# Designing a nanobody against a BLUF domain: a review of the interface

The target was BLUF from Rhodopseudomonas, in a sequence that may be a single domain of a longer protein. BLUF domains are flavin-binding sensors of blue light. The binder was a nanobody, a single antibody domain that reaches its target mainly through three loops, CDR1, CDR2 and CDR3. The structures were all computer predictions, and each judgment of binding came from how the interface rated in them; nothing was measured, so whether any of these designs really binds is unknown.

Target sequence: MPERHYRCVYWSRQRMEGGPEQVAAEIESILSAARRNNPHLGITGALAIGRGVFAQLLEGKRYAVEMVFEKIQRDERHGEVQVLAFGPADERAFPHWPMARLEPGSDDQVRIVPIGDDTDVGATHPEARRLLDIVRALATE

Starting nanobody sequence: QVQLVESGGGLVQAEGSLRLSCLVSGDIDSLFNAGWYRQAPGKQREFVARIYLMGSTEYADSVRGRFTISKDNSKKTLYLQMGSLQPEDTAVYYCRLNYRRTYWGQGTQVTVSS

Residues are numbered sequentially along each chain as shown.

## How the starting design sat

In the predicted complex, the nanobody lay across two features of the target: helical residues between Arg62 and Arg74, and a strand running from Gln82 to Pro88.

CDR2 covered the helical side. Tyr52 lay against the target's Glu70, Gln73 and Arg74, Leu53 against Glu66 and Phe86, and Met54 against Tyr63, Glu66 and Glu70. The backbone of Met54 and the side chain of Ser56 both hydrogen-bonded to Glu70, while Glu58 formed a salt bridge with Arg74. In CDR1, Phe32 rested on Val83 and Phe86, and Ser30 hydrogen-bonded to Arg62. CDR3 followed the strand: Asn98 bonded to Gln82 and the backbone of Val81, Tyr99 packed against Val83, Arg100 paired backbone to backbone with Val83, and Thr102 bonded to Gln82.

This design was the first baseline. Each variant was built on the baseline of its moment, and replaced it only when predicted to bind better.

## CDR1 and CDR2 across the helix and strand

The predicted effect of Phe32 to Ala with Ser56 to Gly on binding, judged against the baseline, was a reduction. Phe32 had packed on the target's Val83 and Phe86, and Ser56 had hydrogen-bonded to Glu70. The variant's pose was too uncertain to show what replaced those contacts. Both mutations cut side chains back, which probably left too little to hold either spot, but the two effects could not be separated. The baseline stayed.

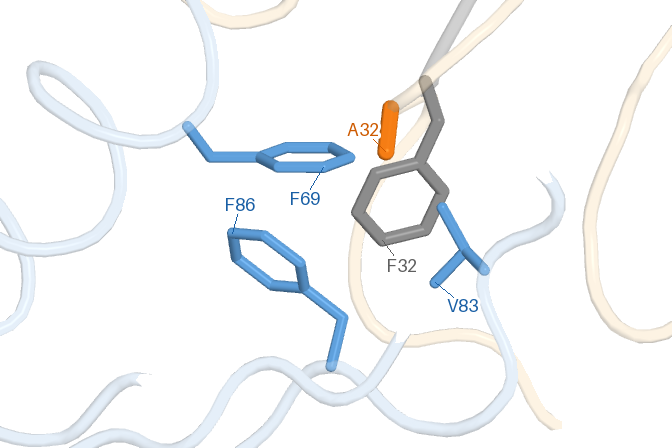
Phe32 to Ala, with the old side chain in gray, the new one in orange and the target's Phe69, Val83 and Phe86 in blue. Only one of the repeated predictions is pictured each time, with dashes for its possible hydrogen bonds; the discussion ignores those that don't recur across predictions.

After Ser56 to Tyr, the binder was predicted to hold on to the target more loosely than the baseline did. Ser56 was a small residue bonded to the target's Glu70. Tyr also carries a hydroxyl, so its much greater bulk was the likelier problem, although the predicted pose was too unsure to confirm it. The starting design remained the baseline.

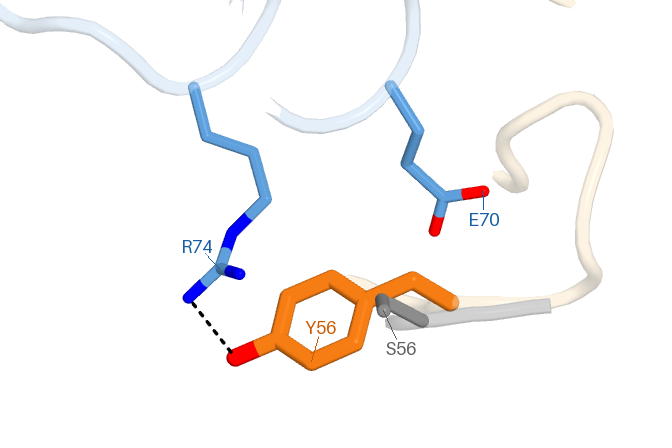
Ser56 to Tyr, shown with the target's Glu70 and Arg74.

A note on Leu53 to Phe with Ser56 to Gly: predicted binding went down. Leu53 had packed on the target's Glu66 and Phe86, and Ser56 had again supplied the bond to Glu70. Phe is hydrophobic like Leu but larger, and may have been too big for this spot; Gly had no side chain with which to keep the bond. With no reliable pose, the blame could not be divided. The baseline was unchanged.

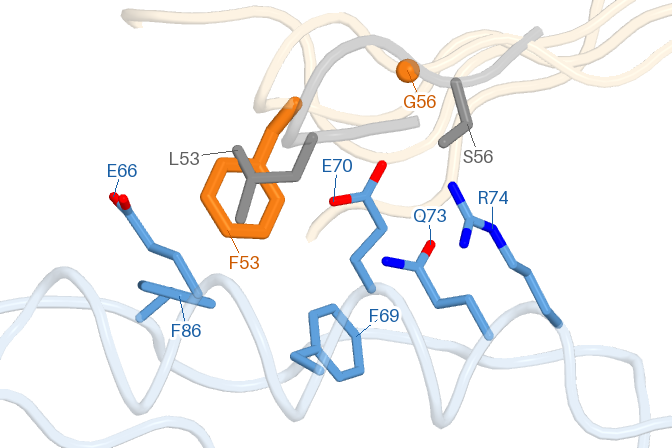
Leu53 to Phe and Ser56 to Gly, shown with the target's Glu66, Phe69, Glu70, Gln73, Arg74 and Phe86.

In the variant with Tyr52 to Phe and Tyr99 to Phe, predicted recognition of the target was poorer than in the baseline. Tyr52 had lain on Glu70, Gln73 and Arg74, and Tyr99 on Val83. Each mutation removed only a hydroxyl and kept the aromatic ring, so losing polarity at one or both positions was the probable cause. The pose was not dependable enough to say which, and the baseline stood.

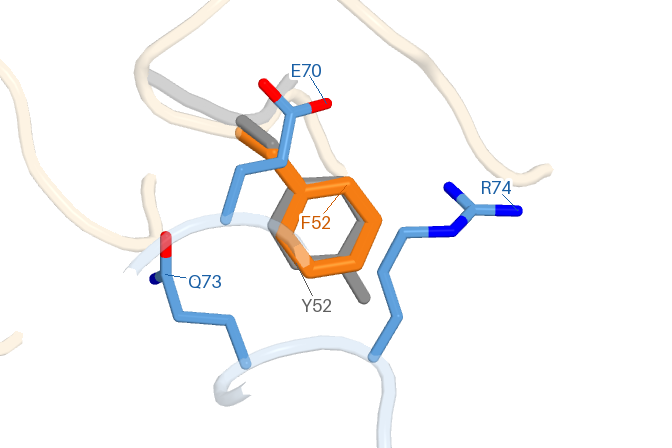
Tyr52 to Phe, shown with the target's Glu70, Gln73 and Arg74.

For the variant with Phe32 to Val and Ser56 to Thr, predicted binding to the target probably improved. Val32 still packed on Val83 and Phe86, and Thr56 still hydrogen-bonded to Glu70. Nearby, Ser30 gained a hydrogen bond to Glu66 and contact with Phe86, and Leu53 reached Phe69. Both replacements preserved the character of the originals, one hydrophobic and one hydroxyl-bearing, which probably let the old contacts survive. Neither could be credited alone. This variant became the new baseline.

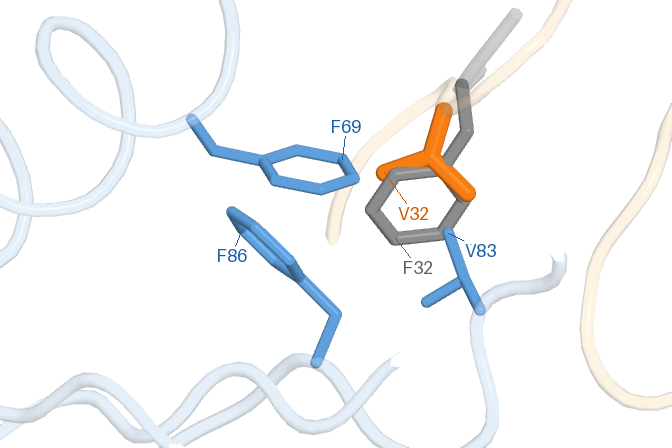
Phe32 to Val, shown with the target's Phe69, Val83 and Phe86.

## The CDR2 ridge and its neighbors

Asn33 to Ser together with Tyr52 to Asp probably impaired binding, and the predicted loss was large. In the baseline, Asn33 had hydrogen-bonded to the target's Gln73, while Tyr52 lay over Glu70, Gln73 and Arg74. Asp replaced a broad aromatic ring with a small charged group, a likely source of trouble, but the shorter Ser33 may have contributed too. No trustworthy pose emerged, and the baseline was kept.

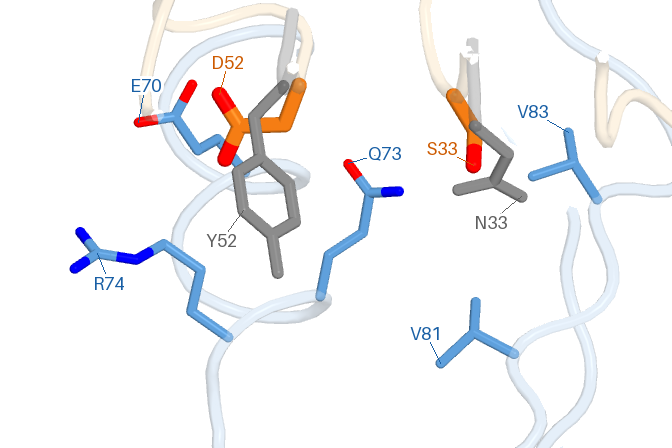
Asn33 to Ser and Tyr52 to Asp, laid onto the earlier design's pose, with the target's Glu70, Gln73, Arg74, Val81 and Val83.

The predicted effect of Leu53 to Val with Thr56 to Ser on binding, judged against the baseline, was a large improvement. Leu53 had touched Glu66, Phe69 and Phe86; Val53 kept all three, added Glu70, and made a backbone hydrogen bond to Gln73. Ser56 bonded to Glu70 through both backbone and side chain, and also packed on Arg74. Asn33 exchanged its bond to Gln73 for one to the backbone of Val81, and Asn98 gained a bond to the backbone of Val83. The smaller side chains may have allowed a closer fit, though the pair could not be split here. The variant became the baseline, returning position 56 to its original Ser.

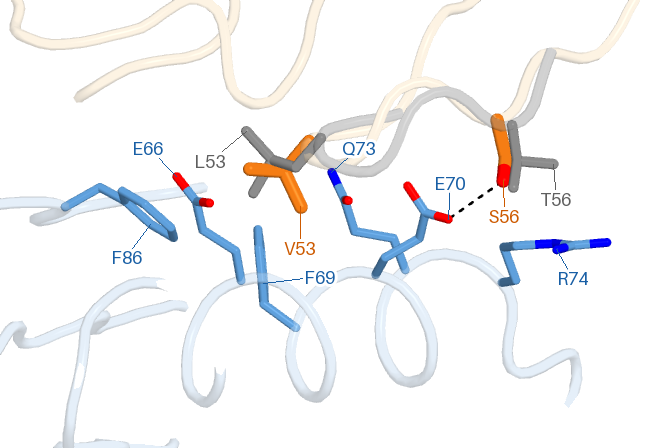
Leu53 to Val and Thr56 to Ser, shown with the target's Glu66, Phe69, Glu70, Gln73, Arg74 and Phe86.

After Tyr52 to Asn with Gly55 to Ser, the binder was predicted to hold on to the target far more loosely than the baseline did. Tyr52 had covered Glu70, Gln73 and Arg74, and the backbone of Gly55 had bonded to Glu70. Asn is polar but has no ring, so it probably could not replace the Tyr surface. The part played by Ser55 was unclear, as the pose could not be relied on. The baseline held.

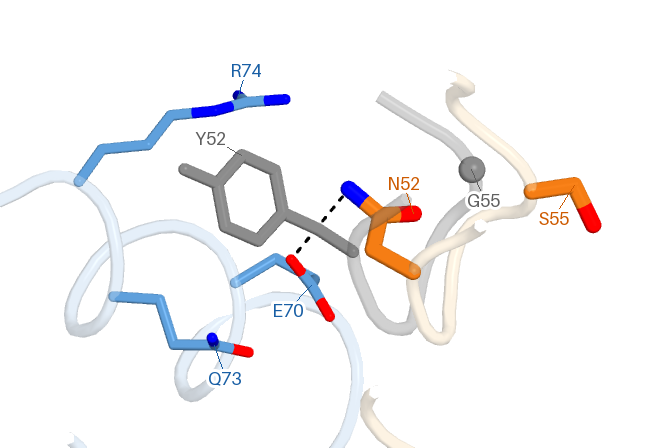
Tyr52 to Asn and Gly55 to Ser, shown with the target's Glu70, Gln73 and Arg74.

A note on Val53 to Lys with Asn98 to Leu: predicted binding went down sharply. Val53 had packed among Glu66, Phe69, Glu70 and Phe86, with its backbone bonded to Gln73. Asn98, in CDR3, had bonded to Gln82 and to the backbone of Val83. The pair put a charge where a small hydrophobic group had been and removed a polar side chain from the strand, and either change could plausibly have hurt. The model settled on no clear pose, and the baseline was retained.

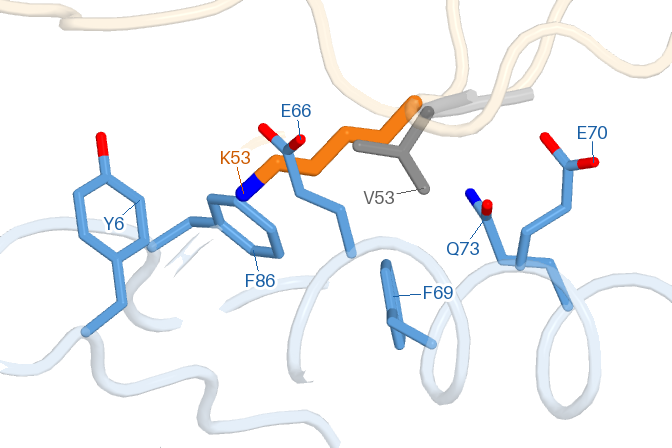
Val53 to Lys, laid onto the earlier design's pose, with the target's Tyr6, Glu66, Phe69, Glu70, Gln73 and Phe86.

In the Tyr52 to His variant, predicted recognition of the target was poorer than in the baseline. This time the contacts could be read: His52 still packed on Gln73 but lost Glu70 and Arg74. His is aromatic, yet its ring is smaller and more polar than that of Tyr, which probably explained the reduced coverage. The baseline did not change.

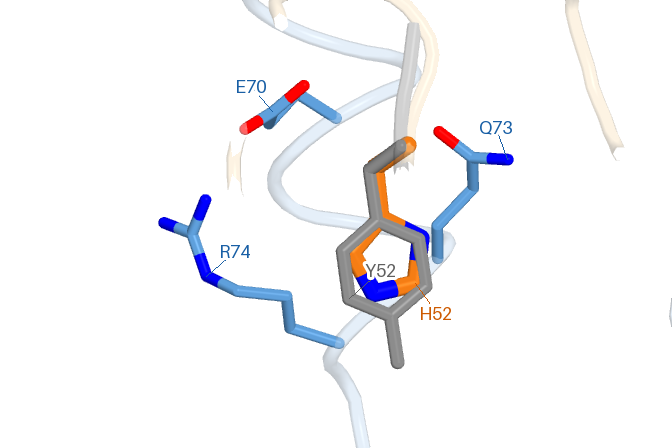
Tyr52 to His, shown with the target's Glu70, Gln73 and Arg74.

## CDR3 on the strand, with CDR2 alongside

For the Asn98 to Gln variant, predicted binding to the target probably improved. Asn98 had packed on Gln82 and hydrogen-bonded both to it and to the backbone of Val83. Gln98 gave up the bond to Gln82 but kept the one to Val83, and packed on both residues. Next to it, Tyr99 gained a hydrogen bond to the backbone of Phe86. Gln carries the same amide as Asn on a longer side chain, which probably extended its reach along the strand. This variant was carried forward as the baseline.

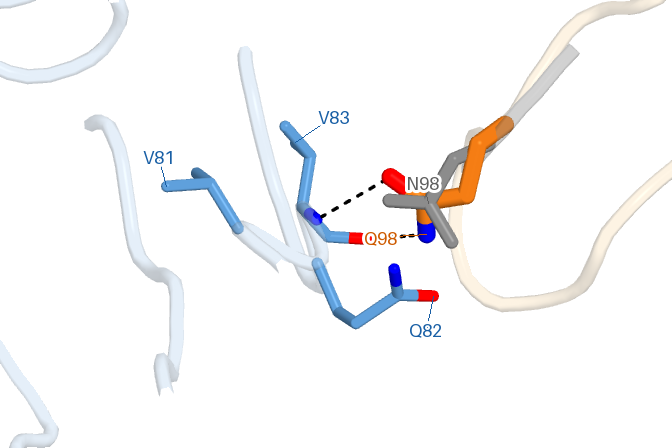
Asn98 to Gln, shown with the target's Val81, Gln82 and Val83.

Ser30 to Asn together with Val53 to Leu probably impaired binding, with a large predicted loss. Ser30 had made only marginal contact with Arg62 and Glu66, and Asn30 kept just a trace of the former. Leu53 held on to Glu66 and Phe86 but lost Phe69, Glu70 and the backbone bond to Gln73. Position 53 thus showed the greater loss of contact, although the pair left the cause open. The baseline stayed in place.

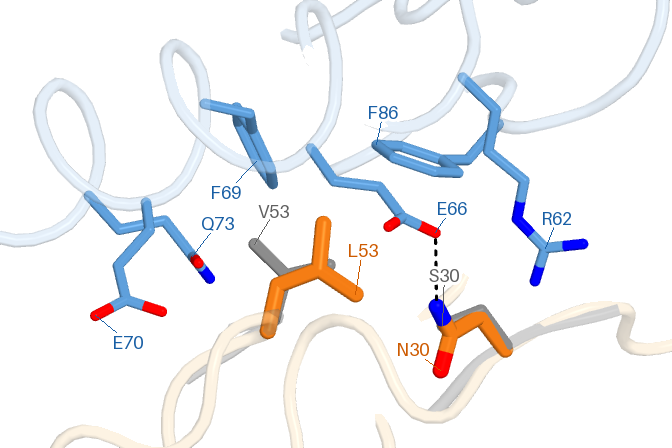
Val53 to Leu and Ser30 to Asn, shown with the target's Arg62, Glu66, Phe69, Glu70, Gln73 and Phe86.

The predicted effect of Val53 to Leu on binding, judged against the baseline, was a large reduction. Made alone, the mutation brought the same losses at position 53, and neighboring Met54 also lost contact with Met67. The larger Leu probably fitted less well than Val. This also made Val53 a likely contributor to the earlier gain made alongside Ser56. The baseline kept its Val.

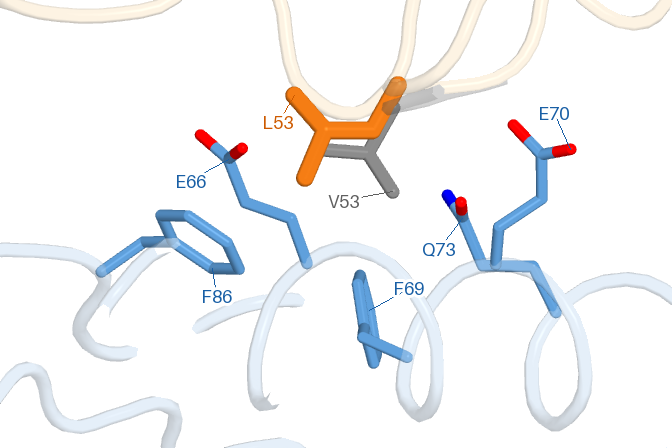
Val53 to Leu, shown with the target's Glu66, Phe69, Glu70, Gln73 and Phe86.

After Tyr52 to Phe, the binder was predicted to hold on to the target about as tightly as the baseline did. Phe52 packed on Glu70, Gln73 and Arg74 just as Tyr52 had, so the ring probably mattered more than the hydroxyl. That cast some suspicion on Tyr99 to Phe in the earlier double variant, though the surrounding sequence had since changed. With no predicted gain, the baseline kept Tyr52.

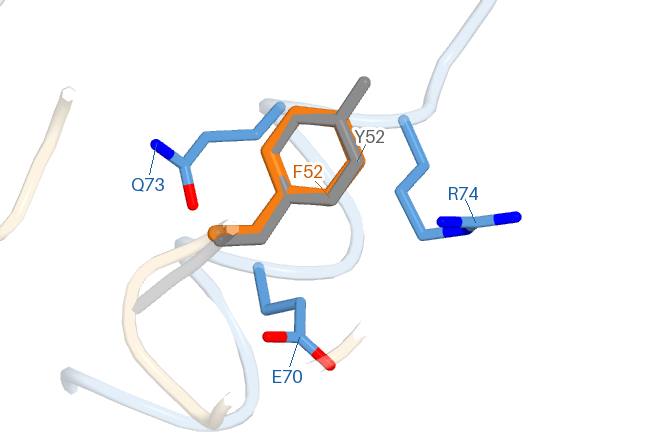
Tyr52 to Phe, shown with the target's Glu70, Gln73 and Arg74.

A note on Val53 to Leu with Gln98 to Asp: predicted binding went down by a large margin. Val53 had supplied its usual helix and Phe86 contacts, and Gln98 had packed on Gln82 and Val83 while bonding to the backbone of Val83. Leu53 alone had already been predicted to cost a great deal, so it probably accounted for much of the loss. The effect of the shorter, charged Asp98 stayed hidden, since the pose was too vague to read. The baseline remained.

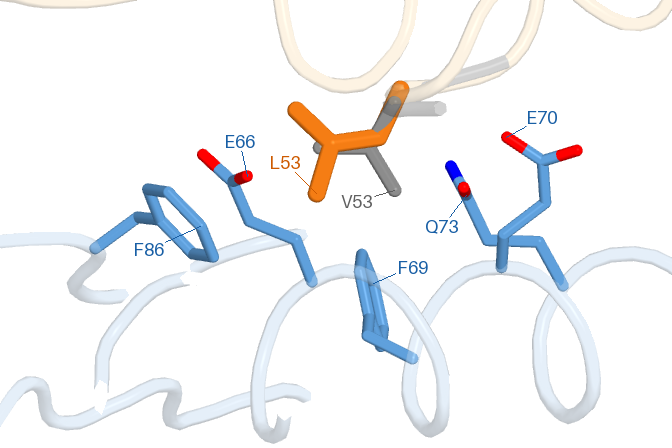
Val53 to Leu, shown with the target's Glu66, Phe69, Glu70, Gln73 and Phe86.

In the variant with Gly55 to Lys and Tyr99 to Asp, predicted recognition of the target was far poorer than in the baseline. Gly55 had bonded to Glu70 through its backbone. Tyr99 had packed on Val83, Ala85 and Phe86 and bonded to the backbone of Phe86. Asp probably suited that hydrophobic stretch badly, being charged and lacking a ring, but Lys55 could not be cleared of blame without a firm pose. The baseline was not replaced.

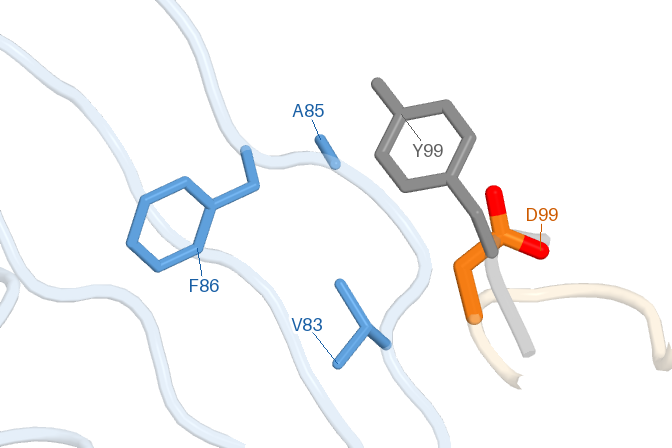
Tyr99 to Asp, laid onto the earlier design's pose, with the target's Val83, Ala85 and Phe86.

For the Gln98 to Met variant, predicted binding to the target probably deteriorated. Met98 still packed on Gln82 but lost both its packing on Val83 and the hydrogen bond to that residue's backbone. Tyr99 lost its contacts with Ala85 and Phe86 as well. Met is similar in length to Gln but has no amide, so the missing polar group was the probable cause. The baseline carried over intact.

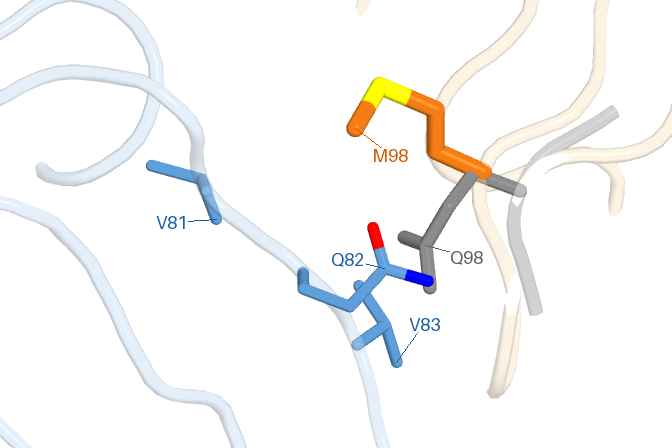
Gln98 to Met, shown with the target's Val81, Gln82 and Val83.

## The final design

The best design overall was therefore the Asn98 to Gln variant, predicted to bind far better than the starting design. It differed from the start by Val32, Val53 and Gln98. Its predicted interface was only moderately confident.

Final nanobody sequence: QVQLVESGGGLVQAEGSLRLSCLVSGDIDSLVNAGWYRQAPGKQREFVARIYVMGSTEYADSVRGRFTISKDNSKKTLYLQMGSLQPEDTAVYYCRLQYRRTYWGQGTQVTVSS

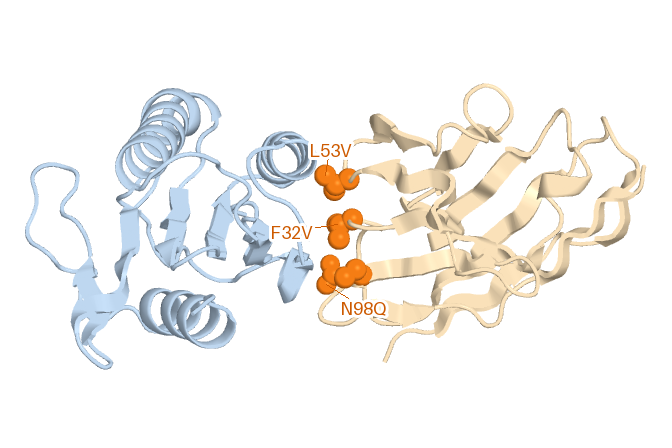
The whole final complex, with the target in pale blue, the binder in pale orange and the side chains that differ from the start as orange spheres.

## What this target wants from a binder

The predictions favored a binder that set CDR2 on the helical residues from Glu66 to Arg74 and ran CDR3 along the strand from Gln82 to Phe86, with CDR1 bridging the two.

Position 53 gave the clearest lesson: a small hydrophobic Val was favored, and Leu alone was predicted to be much worse. Phe and Lys also fared badly, but only in company. Position 52 called for a broad aromatic ring. Tyr and Phe were predicted to be equivalent, His was worse, and Asp and Asn appeared only in pairs that did far worse.

Position 56 favored a small side chain with a hydroxyl to meet Glu70. Ser served well, Thr was tolerated within an improving pair, Tyr was worse alone, and Gly appeared only in losing pairs. Gly55 was best left alone, although both of its replacements were tested alongside other mutations.

On the strand, position 98 favored the long amide of Gln over both the shorter Asn and the nonpolar Met. Tyr99 deserved to be kept for its contacts with Val83, Ala85 and Phe86, though the evidence against Phe and Asp there came from pairs. In CDR1, Val32 was a reasonable choice against Val83 and Phe86, with its own share of the gain never isolated, and Asn33 was worth keeping on similarly incomplete evidence.

The mutations to avoid, on these predictions, were those that enlarged position 53, removed the ring at 52, put bulk at 56 or took the amide from 98.